# Mutating a nanobody against an ABM domain-containing protein

The target was an ABM domain-containing protein from Dermatophilaceae.

Target sequence: MTSFYAEFTAAAGREDDCARLVADYTQATRAEEGCVVFEPYVERDRPRRYFIYEVYEDDQAFADHVASPHGVQFNEQLGDVIEEDASRLKFLDRPPLND

Starting nanobody, numbered sequentially along the chain: EVQLQASGGGLVQAGGSLRLSCAASGRISEDGAMAWFRQAPGKEREFVTAILLGPNIKSYTDSVKGRFTISRDNAKNTVYLEMNSLKPEDTAVYYCATLEDFRGANFLDPDDYDYWGQGTQVTVSS

Co-folded model of the target and the binder:
């Protein structure tokens, strides 16, 4: 499984635009056969700060997601409504758990 | 600006192996991708494989899965394509390419790539 989180901050005055993009993206991404988890959140004390937890079946499923029309469109449009240049992706591994 | 030099092509018999190299002359962003495309005579350039550099995530077209392996040598800014169990239908000019940011691009689409190498010929005889 390929796991990561995405972070970005909606620009002041663009909160509604950012929320709309994330809502549309969530719907399209959850419809992908290879999407296991797609869960957007905002920080309670910083509601313009997004955190999206994502899991795809494998690296190929993630690659297909990135190259999808909705993936390309989202990333192009997101840059216009956030403080950062693009979402920041942080890829995750399961830690060794000593059952 | 990045310049790419592809090498390692040649003539091999079916079932044989080759290793292609793509050396980059400049820094490639960890947000980017490096890919191999191929073009057989009379056909369109087609996606073979890519590596998404930061996460080290690899994607393969179905016809090469299990036979081809992409890898990267960060110390040398070089990407390799290990080609095993070669078939006559793998005969093509192989091109390496880079794109700066995979997050806003379709890395399967050759039109989304920013820089291209000159290509190296692979010929697989029966």
């Amino acid at each position: 499984m390929t796991s990561f989180y995405a972070e970005f901050t909606a620009a002041a005055g663009r909160e509604d635009d950012c929320a709309r993009l994330v809502a549309d993206y969530t719907q399209a991404t959850r419809a992908e056969e290879g999407c296991v988890v797609f869960e957007p959140y905002v920080e309670r004390d910083r509601p313009r700060r997004y955190f999206i937890y994502e899991v795809y079946e494998d690296d190929q499923a993630f690659a297909d997601h990135v190259a999808s029309p909705h993936g390309v469109q989202f990333n192009e449009q997101l840059g216009d409504v956030i403080e950062e240049d693009a979402s920041r992706l942080k890829f995750l591994d399961r830690p060794p758990l000593n059952d | 600006e990045v310049q790419l030099q592809a090498s390692g092509g040649g003539l091999v018999q079916a079932g044989g192996s080759l290793r292609l190299s793509c050396a980059a002359s400049g820094r490639i962003s960890e947000d980017g991708a490096m890919a191999w495309f191929r073009q057989a005579p009379g056909k369109e350039r087609e996606f073979v494989t890519a590596i998404l550099l930061g996460p080290n995530i690899k994607s393969y077209t179905d016809s090469v899965k299990g036979r081809f392996t992409i890898s990267r040598d960060n110390a040398k800014n070089t990407v390799y394509l290990e080609m095993n169990s070669l078939k006559p239908e793998d005969t093509a000019v192989y091109y390496c390419a880079t794109l700066e940011d995979f997050r806003g691009a379709n890395f399967l689409d050759p039109d989304d790539y920013d820089y291209w190498g000159q290509g190296t010929q692979v010929t697989v005889s029966s």

Every structure and binding outcome here was predicted from a modeled interface, not measured.

## The CDR loops and the target's helices

When S59N/F102S/L108I was introduced into the starting nanobody, the first working design, the predicted verdict was impaired binding. In CDR2, S59 had hydrogen-bonded to target Q60, while in CDR3, F102 and L108 had rested against target V66 and A67, respectively. The mutant could not be placed reliably. Serine probably covered the nonpolar valine poorly, though any of the three mutations could have contributed.

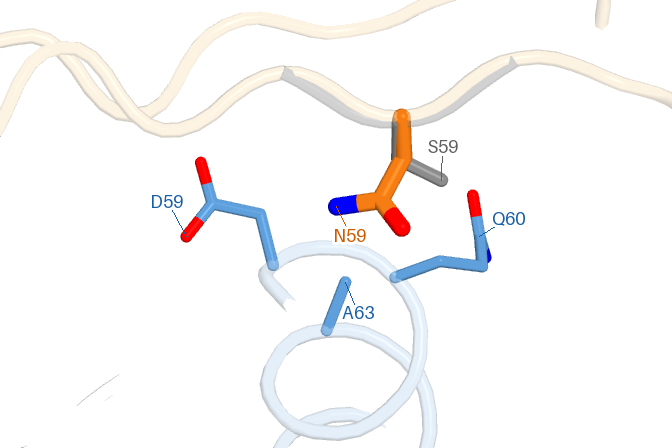
S59N is overlaid on the earlier pose near target D59, Q60 and A63, with the old side chain gray, the new one orange and target residues blue. In every panel, a dashed line is a polar contact in that particular model; only those that persist from model to model count as bonds in the text.

The prediction for S59N/G104D/F107A was weaker binding. In CDR3, F107 had spanned target helix residues A63, V66 and A67, and G104 had grazed target N75 and E76. No dependable complex emerged, but cutting a ring back to a methyl group plausibly sacrificed hydrophobic packing.

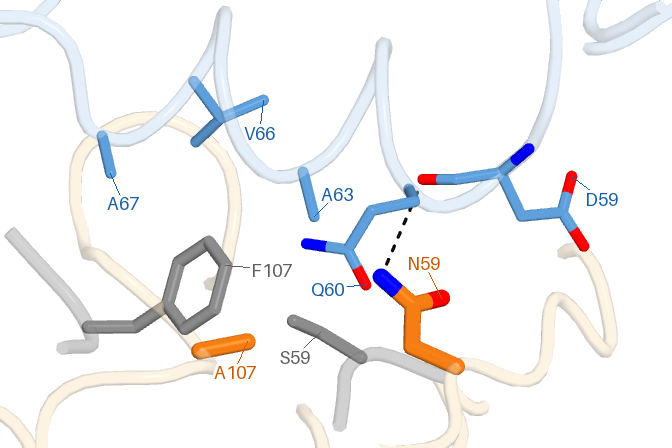
S59N and F107A are shown with target D59, Q60, A63, V66 and A67.

Introduced into the working design, L52V/N106V produced a loss in predicted binding. L52 in CDR2 had leaned on target F62, whereas N106 in CDR3 had only brushed target A67 and V72. The shorter valine at 52 may have fallen short of the target's ring, although the mutant's placement was uncertain.

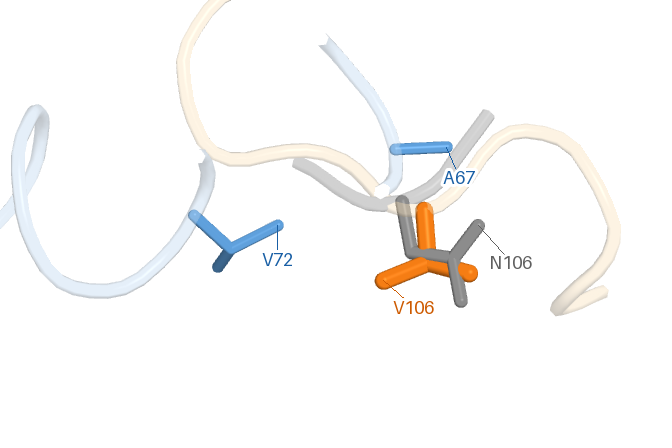
N106V is overlaid on the earlier pose beside target A67 and V72.

With L52F/G104F, the computed verdict was a large improvement. F52 kept the contact with target F62 and added A63, while F104 settled against target N75 and A86, although binder F107 lost target V66. Both new rings apparently filled space that smaller residues had left open. This mutant became the working design.

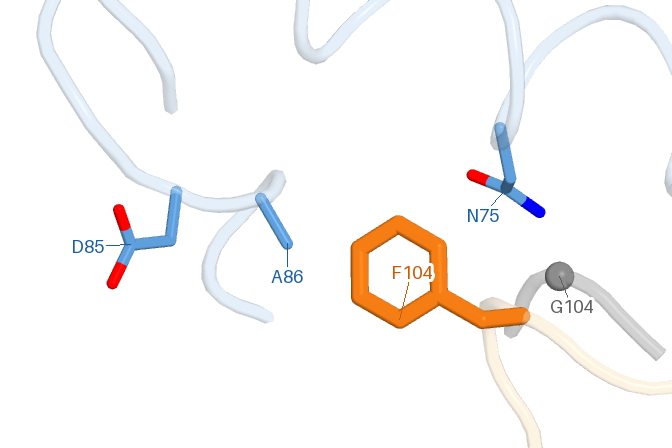
G104F is shown with target N75, D85 and A86.

## The target's strands and neighboring surface

The expectation for P55D/R103G was much weaker binding. P55 in CDR2 had lain against target strand residue F91. R103 in CDR3 had hydrogen-bonded through its backbone to target N75, bonded to the backbone of target S87 and rested on target L89. No reliable pose was found. Glycine presumably gave up arginine's reach, while aspartate brought a charge to a nonpolar contact.

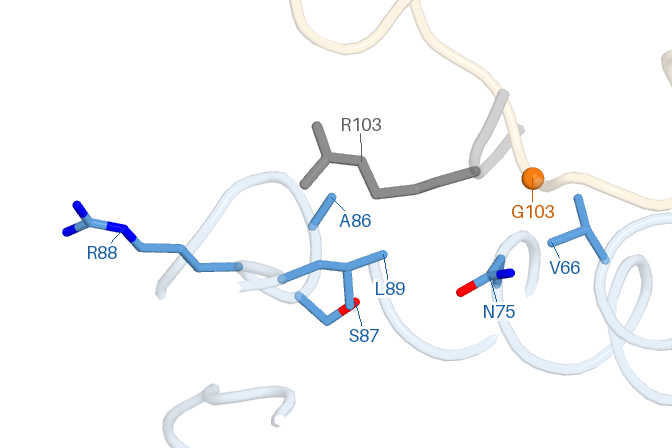
R103G is overlaid on the earlier pose near target N75, S87 and L89.

Placed in the working design, I57Y/S59E produced a large loss in modeled binding. I57 in CDR2 had nestled among target D59, F62 and F91, near the bond from binder S59 to target Q60. The new contacts were unresolved. Tyrosine may have crowded the site, and glutamate may have been repelled by the acidic helix.

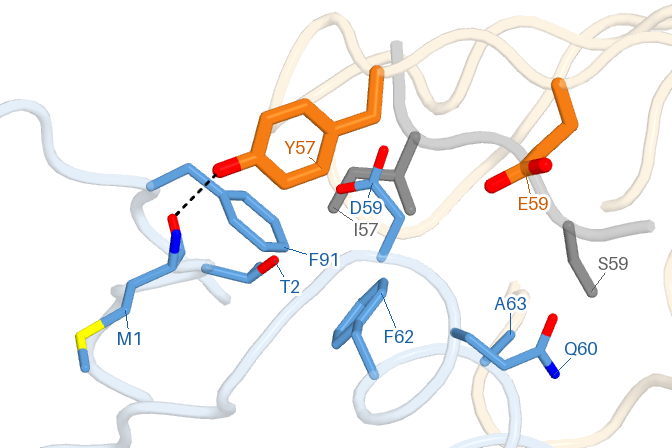
I57Y and S59E are shown with target D59, Q60, F62 and F91.

When P55A/F104Y/N106S was introduced, the predicted verdict was severe impairment. The mutations altered the proline on target F91, the ring on target N75 and A86, and a marginal contact with target A67 and V72. Losing proline's rigidity might have loosened CDR2, but without a trustworthy structure the cause stayed open.

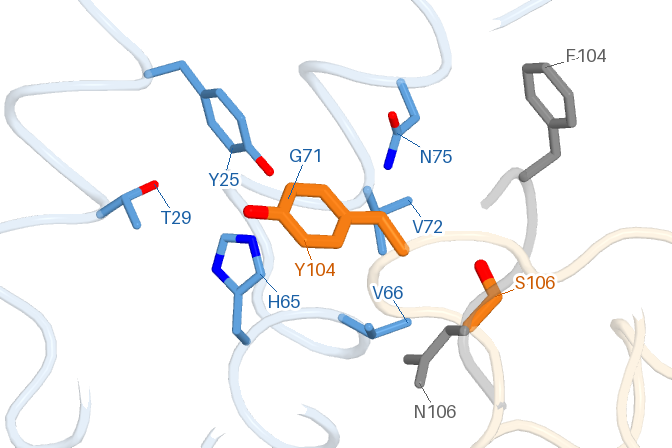
F104Y and N106S are overlaid on the earlier pose near target V66, V72 and N75.

## Around target A63 and A67

The prediction for N56D/F107Y was stronger binding. Y107 lay against target A63 and A67 just as phenylalanine had, and CDR2 position 56 made no lasting contact before or after. Elsewhere, binder F52 gained packing with target V66, and binder R103 with target N75. The benefit may therefore have been indirect, and neither mutation could be credited alone. Both entered the working design.

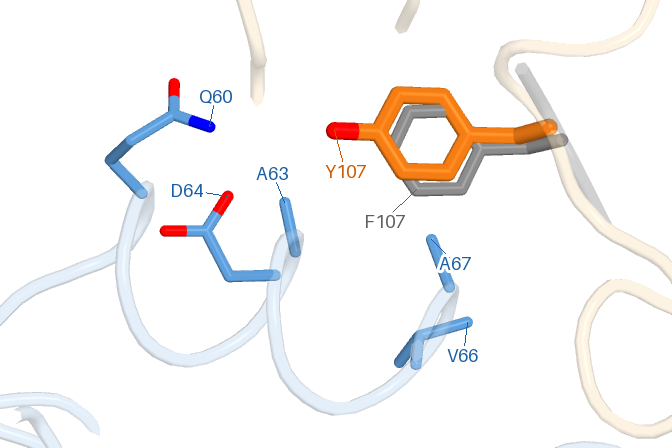
F107Y is shown with target Q60, A63, D64, V66 and A67.

Introduced into that design, F52W/N106L/Y107F produced a steep drop in predicted binding. F52 had fitted against target F62, A63 and V66, Y107 had covered target A63 and A67, and N106 had remained peripheral. The mutant had no convincing pose. Tryptophan was possibly too bulky, though the other two mutations could not be excluded.

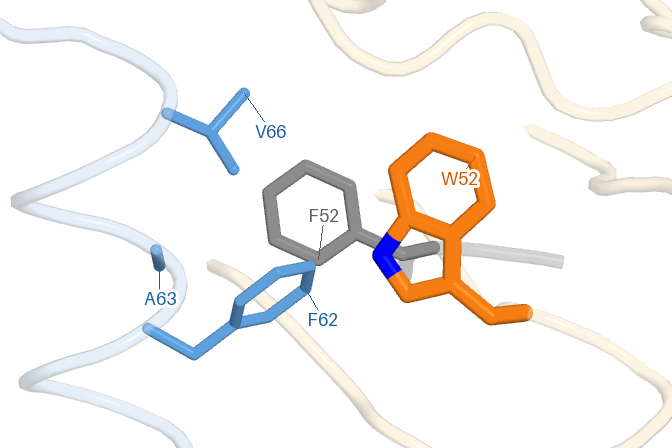
F52W is shown with target F62, A63 and V66.

With the double reversion F52L/F104G, the computed verdict was impaired binding. L52 retained only target F62, and G104 scarcely reached target N75 and E76, where the ring had packed on both and on A86. Binder R103 also lost its packing on target N75. New contacts from binder N106 and Y107, including a hydrogen bond to the target A63 backbone, apparently did not compensate. At least one of the two rings thus seemed useful, and both stayed.

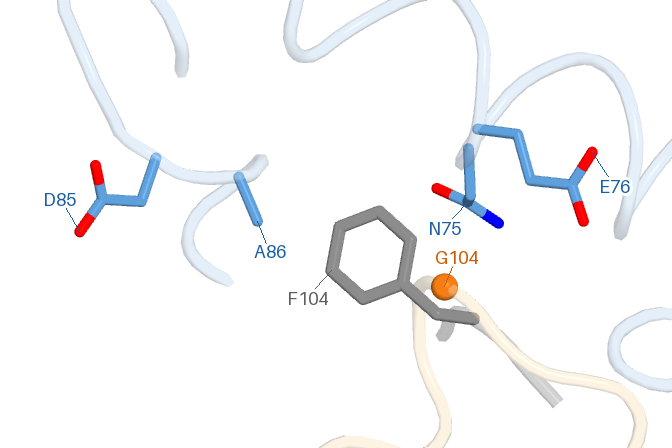
F104G is shown with target N75, E76, D85 and A86.

The expectation for F102Y/F104G/L108R was stronger binding. L108 had by now only skimmed target A67, whereas R108 formed a salt bridge with target D64. Y102 preserved phenylalanine's packing on target V66 and L89, and binder Y107 gained a hydrogen bond to target Q60. In exchange, G104 gave up the ring's packing, binder F52 lost target V66, and binder R103 lost its backbone bond to target N75.

Pairing a positive side chain with the acidic helix plausibly outweighed those losses, although no mutant isolated it. All three mutations joined the working design. Since a ring at 104 proved dispensable here, F52 may have been the more important half of the earlier pair.

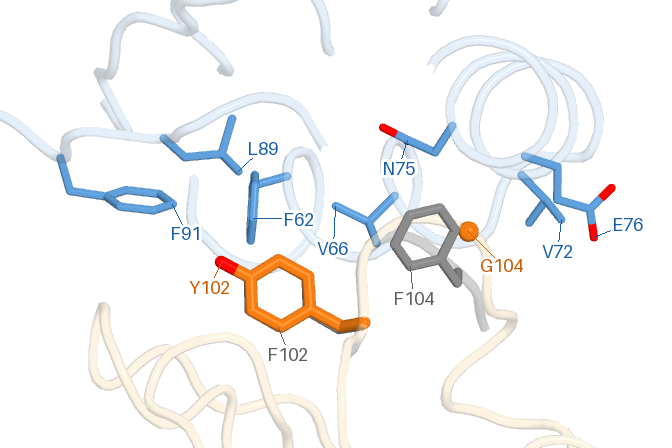
F102Y and F104G are shown with target V66, V72, N75, E76 and L89.

Added to the working design, F52I/A105F produced a large loss in computed binding. Where F52 had pressed against target F62 and A63, I52 hardly reached F62. In CDR3, A105 had lightly touched target V66, A67 and V72, yet the larger F105 found no steady partner. Binder S59 and Y107 both lost their hydrogen bonds to target Q60, although Y107 and R108 picked up other helix contacts. A branched aliphatic residue at 52 seemed a poor substitute for the flat ring.

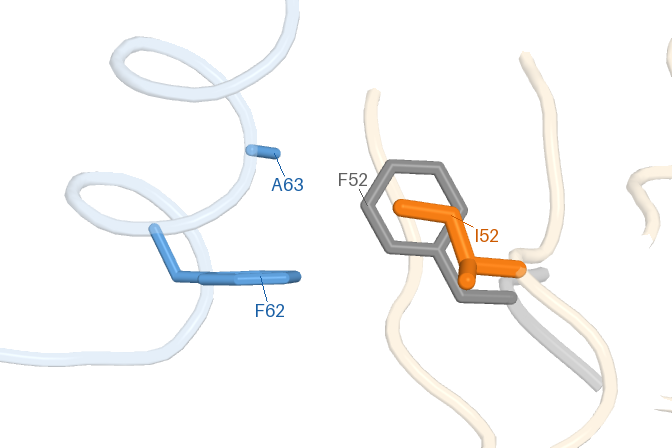
F52I is shown with target F62 and A63.

## Polar contacts and their neighbors

When S59D/G104D was introduced, the predicted verdict was much weaker binding. D59 of the binder kept the hydrogen bond to target Q60 and added packing on A63, but sat close to the like charge of target D64. Binder D104 lost even glycine's faint contacts. Binder Y102 came away from target V66 and L89, despite some gains elsewhere. Repulsion was a likely contributor: a preserved hydrogen bond need not offset an unfavorable charge nearby.

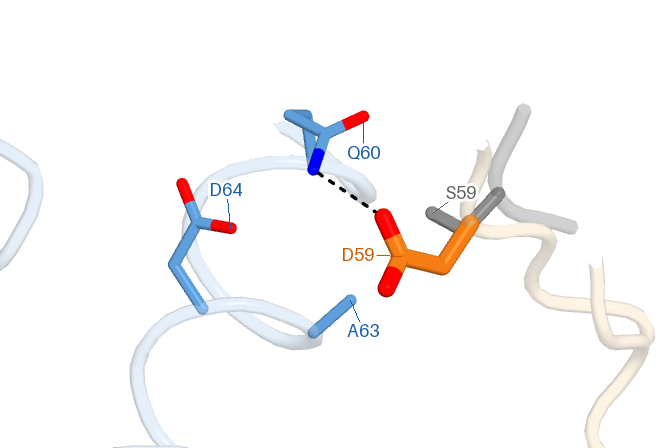
S59D is shown with target Q60, A63 and D64.

The prediction for P55L/R103E/Y107V was a sharp weakening of binding. P55 had met target F91, R103 had engaged target N75, S87 and L89, and Y107 had bonded to target Q60 while covering A63 and A67. No credible complex remained. Reversing arginine's charge and removing tyrosine's ring and hydroxyl could have disrupted the strand and helix contacts together.

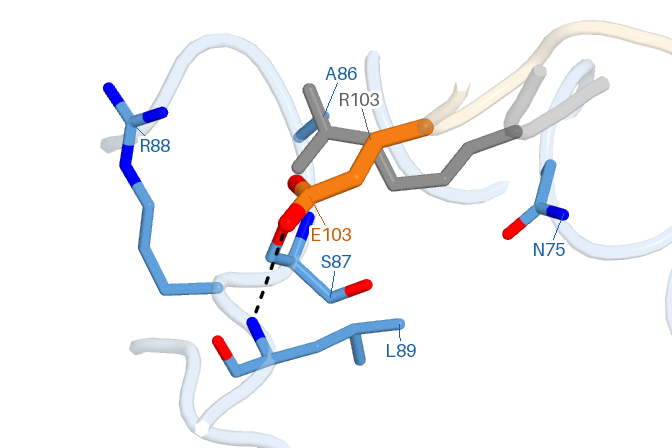
R103E is shown with target N75, A86, S87, R88 and L89.

Built into the working design, I57Y/Y107N/R108K produced a major loss in predicted binding. It replaced the isoleucine among target D59, F62 and F91, the tyrosine along the target helix, and the arginine paired with target D64. The new geometry was uncertain. Because lysine kept the positive charge, excess bulk at 57 or the missing ring at 107 seemed likelier causes.

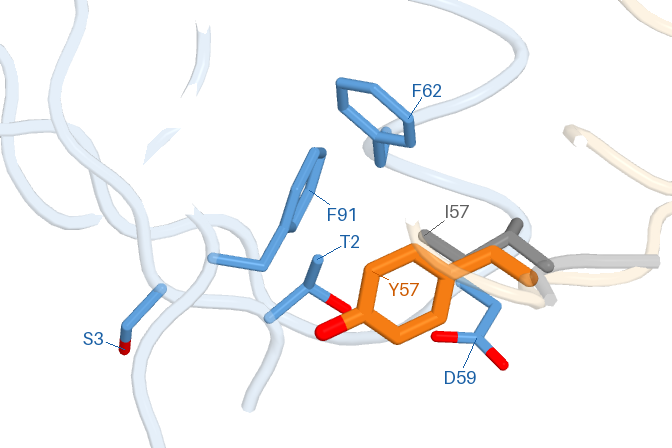
I57Y is shown with target T2, D59, F62 and F91.

With S59Q/N106F, the computed verdict was severe impairment. S59 had supplied a hydrogen bond to target Q60, and N106 had made only glancing contact with target A67 and V72. The mutant could not be positioned with confidence, so its contacts offered no explanation. Both replacements were larger and may have fitted poorly.

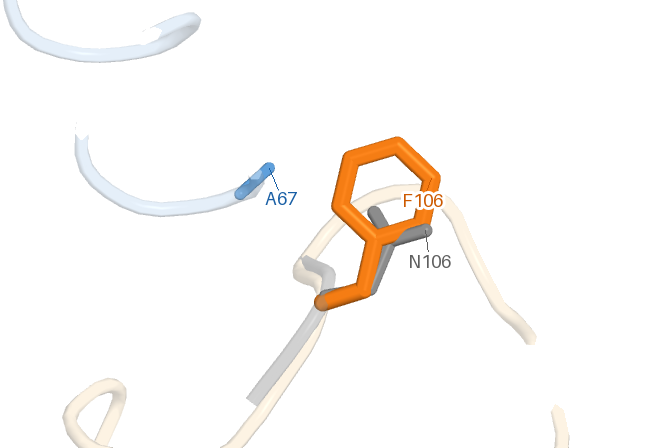
N106F is overlaid on the earlier pose beside target A67.

## The whole interface

The best design carried L52F/N56D/F102Y/F107Y/L108R, with glycine restored at 104, and was predicted to bind far better than the starting nanobody, through a confidently modeled interface.

Final sequence: EVQLQASGGGLVQAGGSLRLSCAASGRISEDGAMAWFRQAPGKEREFVTAIFLGPDIKSYTDSVKGRFTISRDNAKNTVYLEMNSLKPEDTAVYYCATLEDYRGANYRDPDDYDYWGQGTQVTVSS

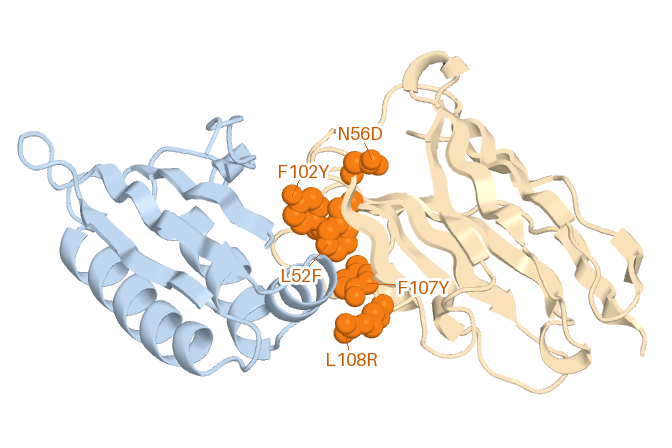
The final complex is shown with the target pale blue, the binder pale orange and side chains that differ from the start as orange spheres.

In CDR2, the predictions favored phenylalanine at 52 against target F62 and A63, the compact nonpolar P55 and I57 against target F91, and a small, neutral serine at 59 bonding to target Q60. In CDR3, they favored an aromatic ring at 102 over target V66 and L89, arginine at 103 reaching target N75, S87 and L89, tyrosine at 107 along target Q60, A63 and A67, and arginine at 108 opposite target D64. Position 104 did not need a ring in that setting.

The predictions disfavored mutants that added negative charge at binder positions 55, 59, 103 or 104, removed the rings at 102 or 107, replaced F52 with an aliphatic residue or tryptophan, enlarged 57, 59 or 105, or replaced N106. Because the mutations always came in groups, these preferences were inferences. Together they pointed to closely fitted rings on the target's nonpolar patches and a positive charge beside its acidic helix.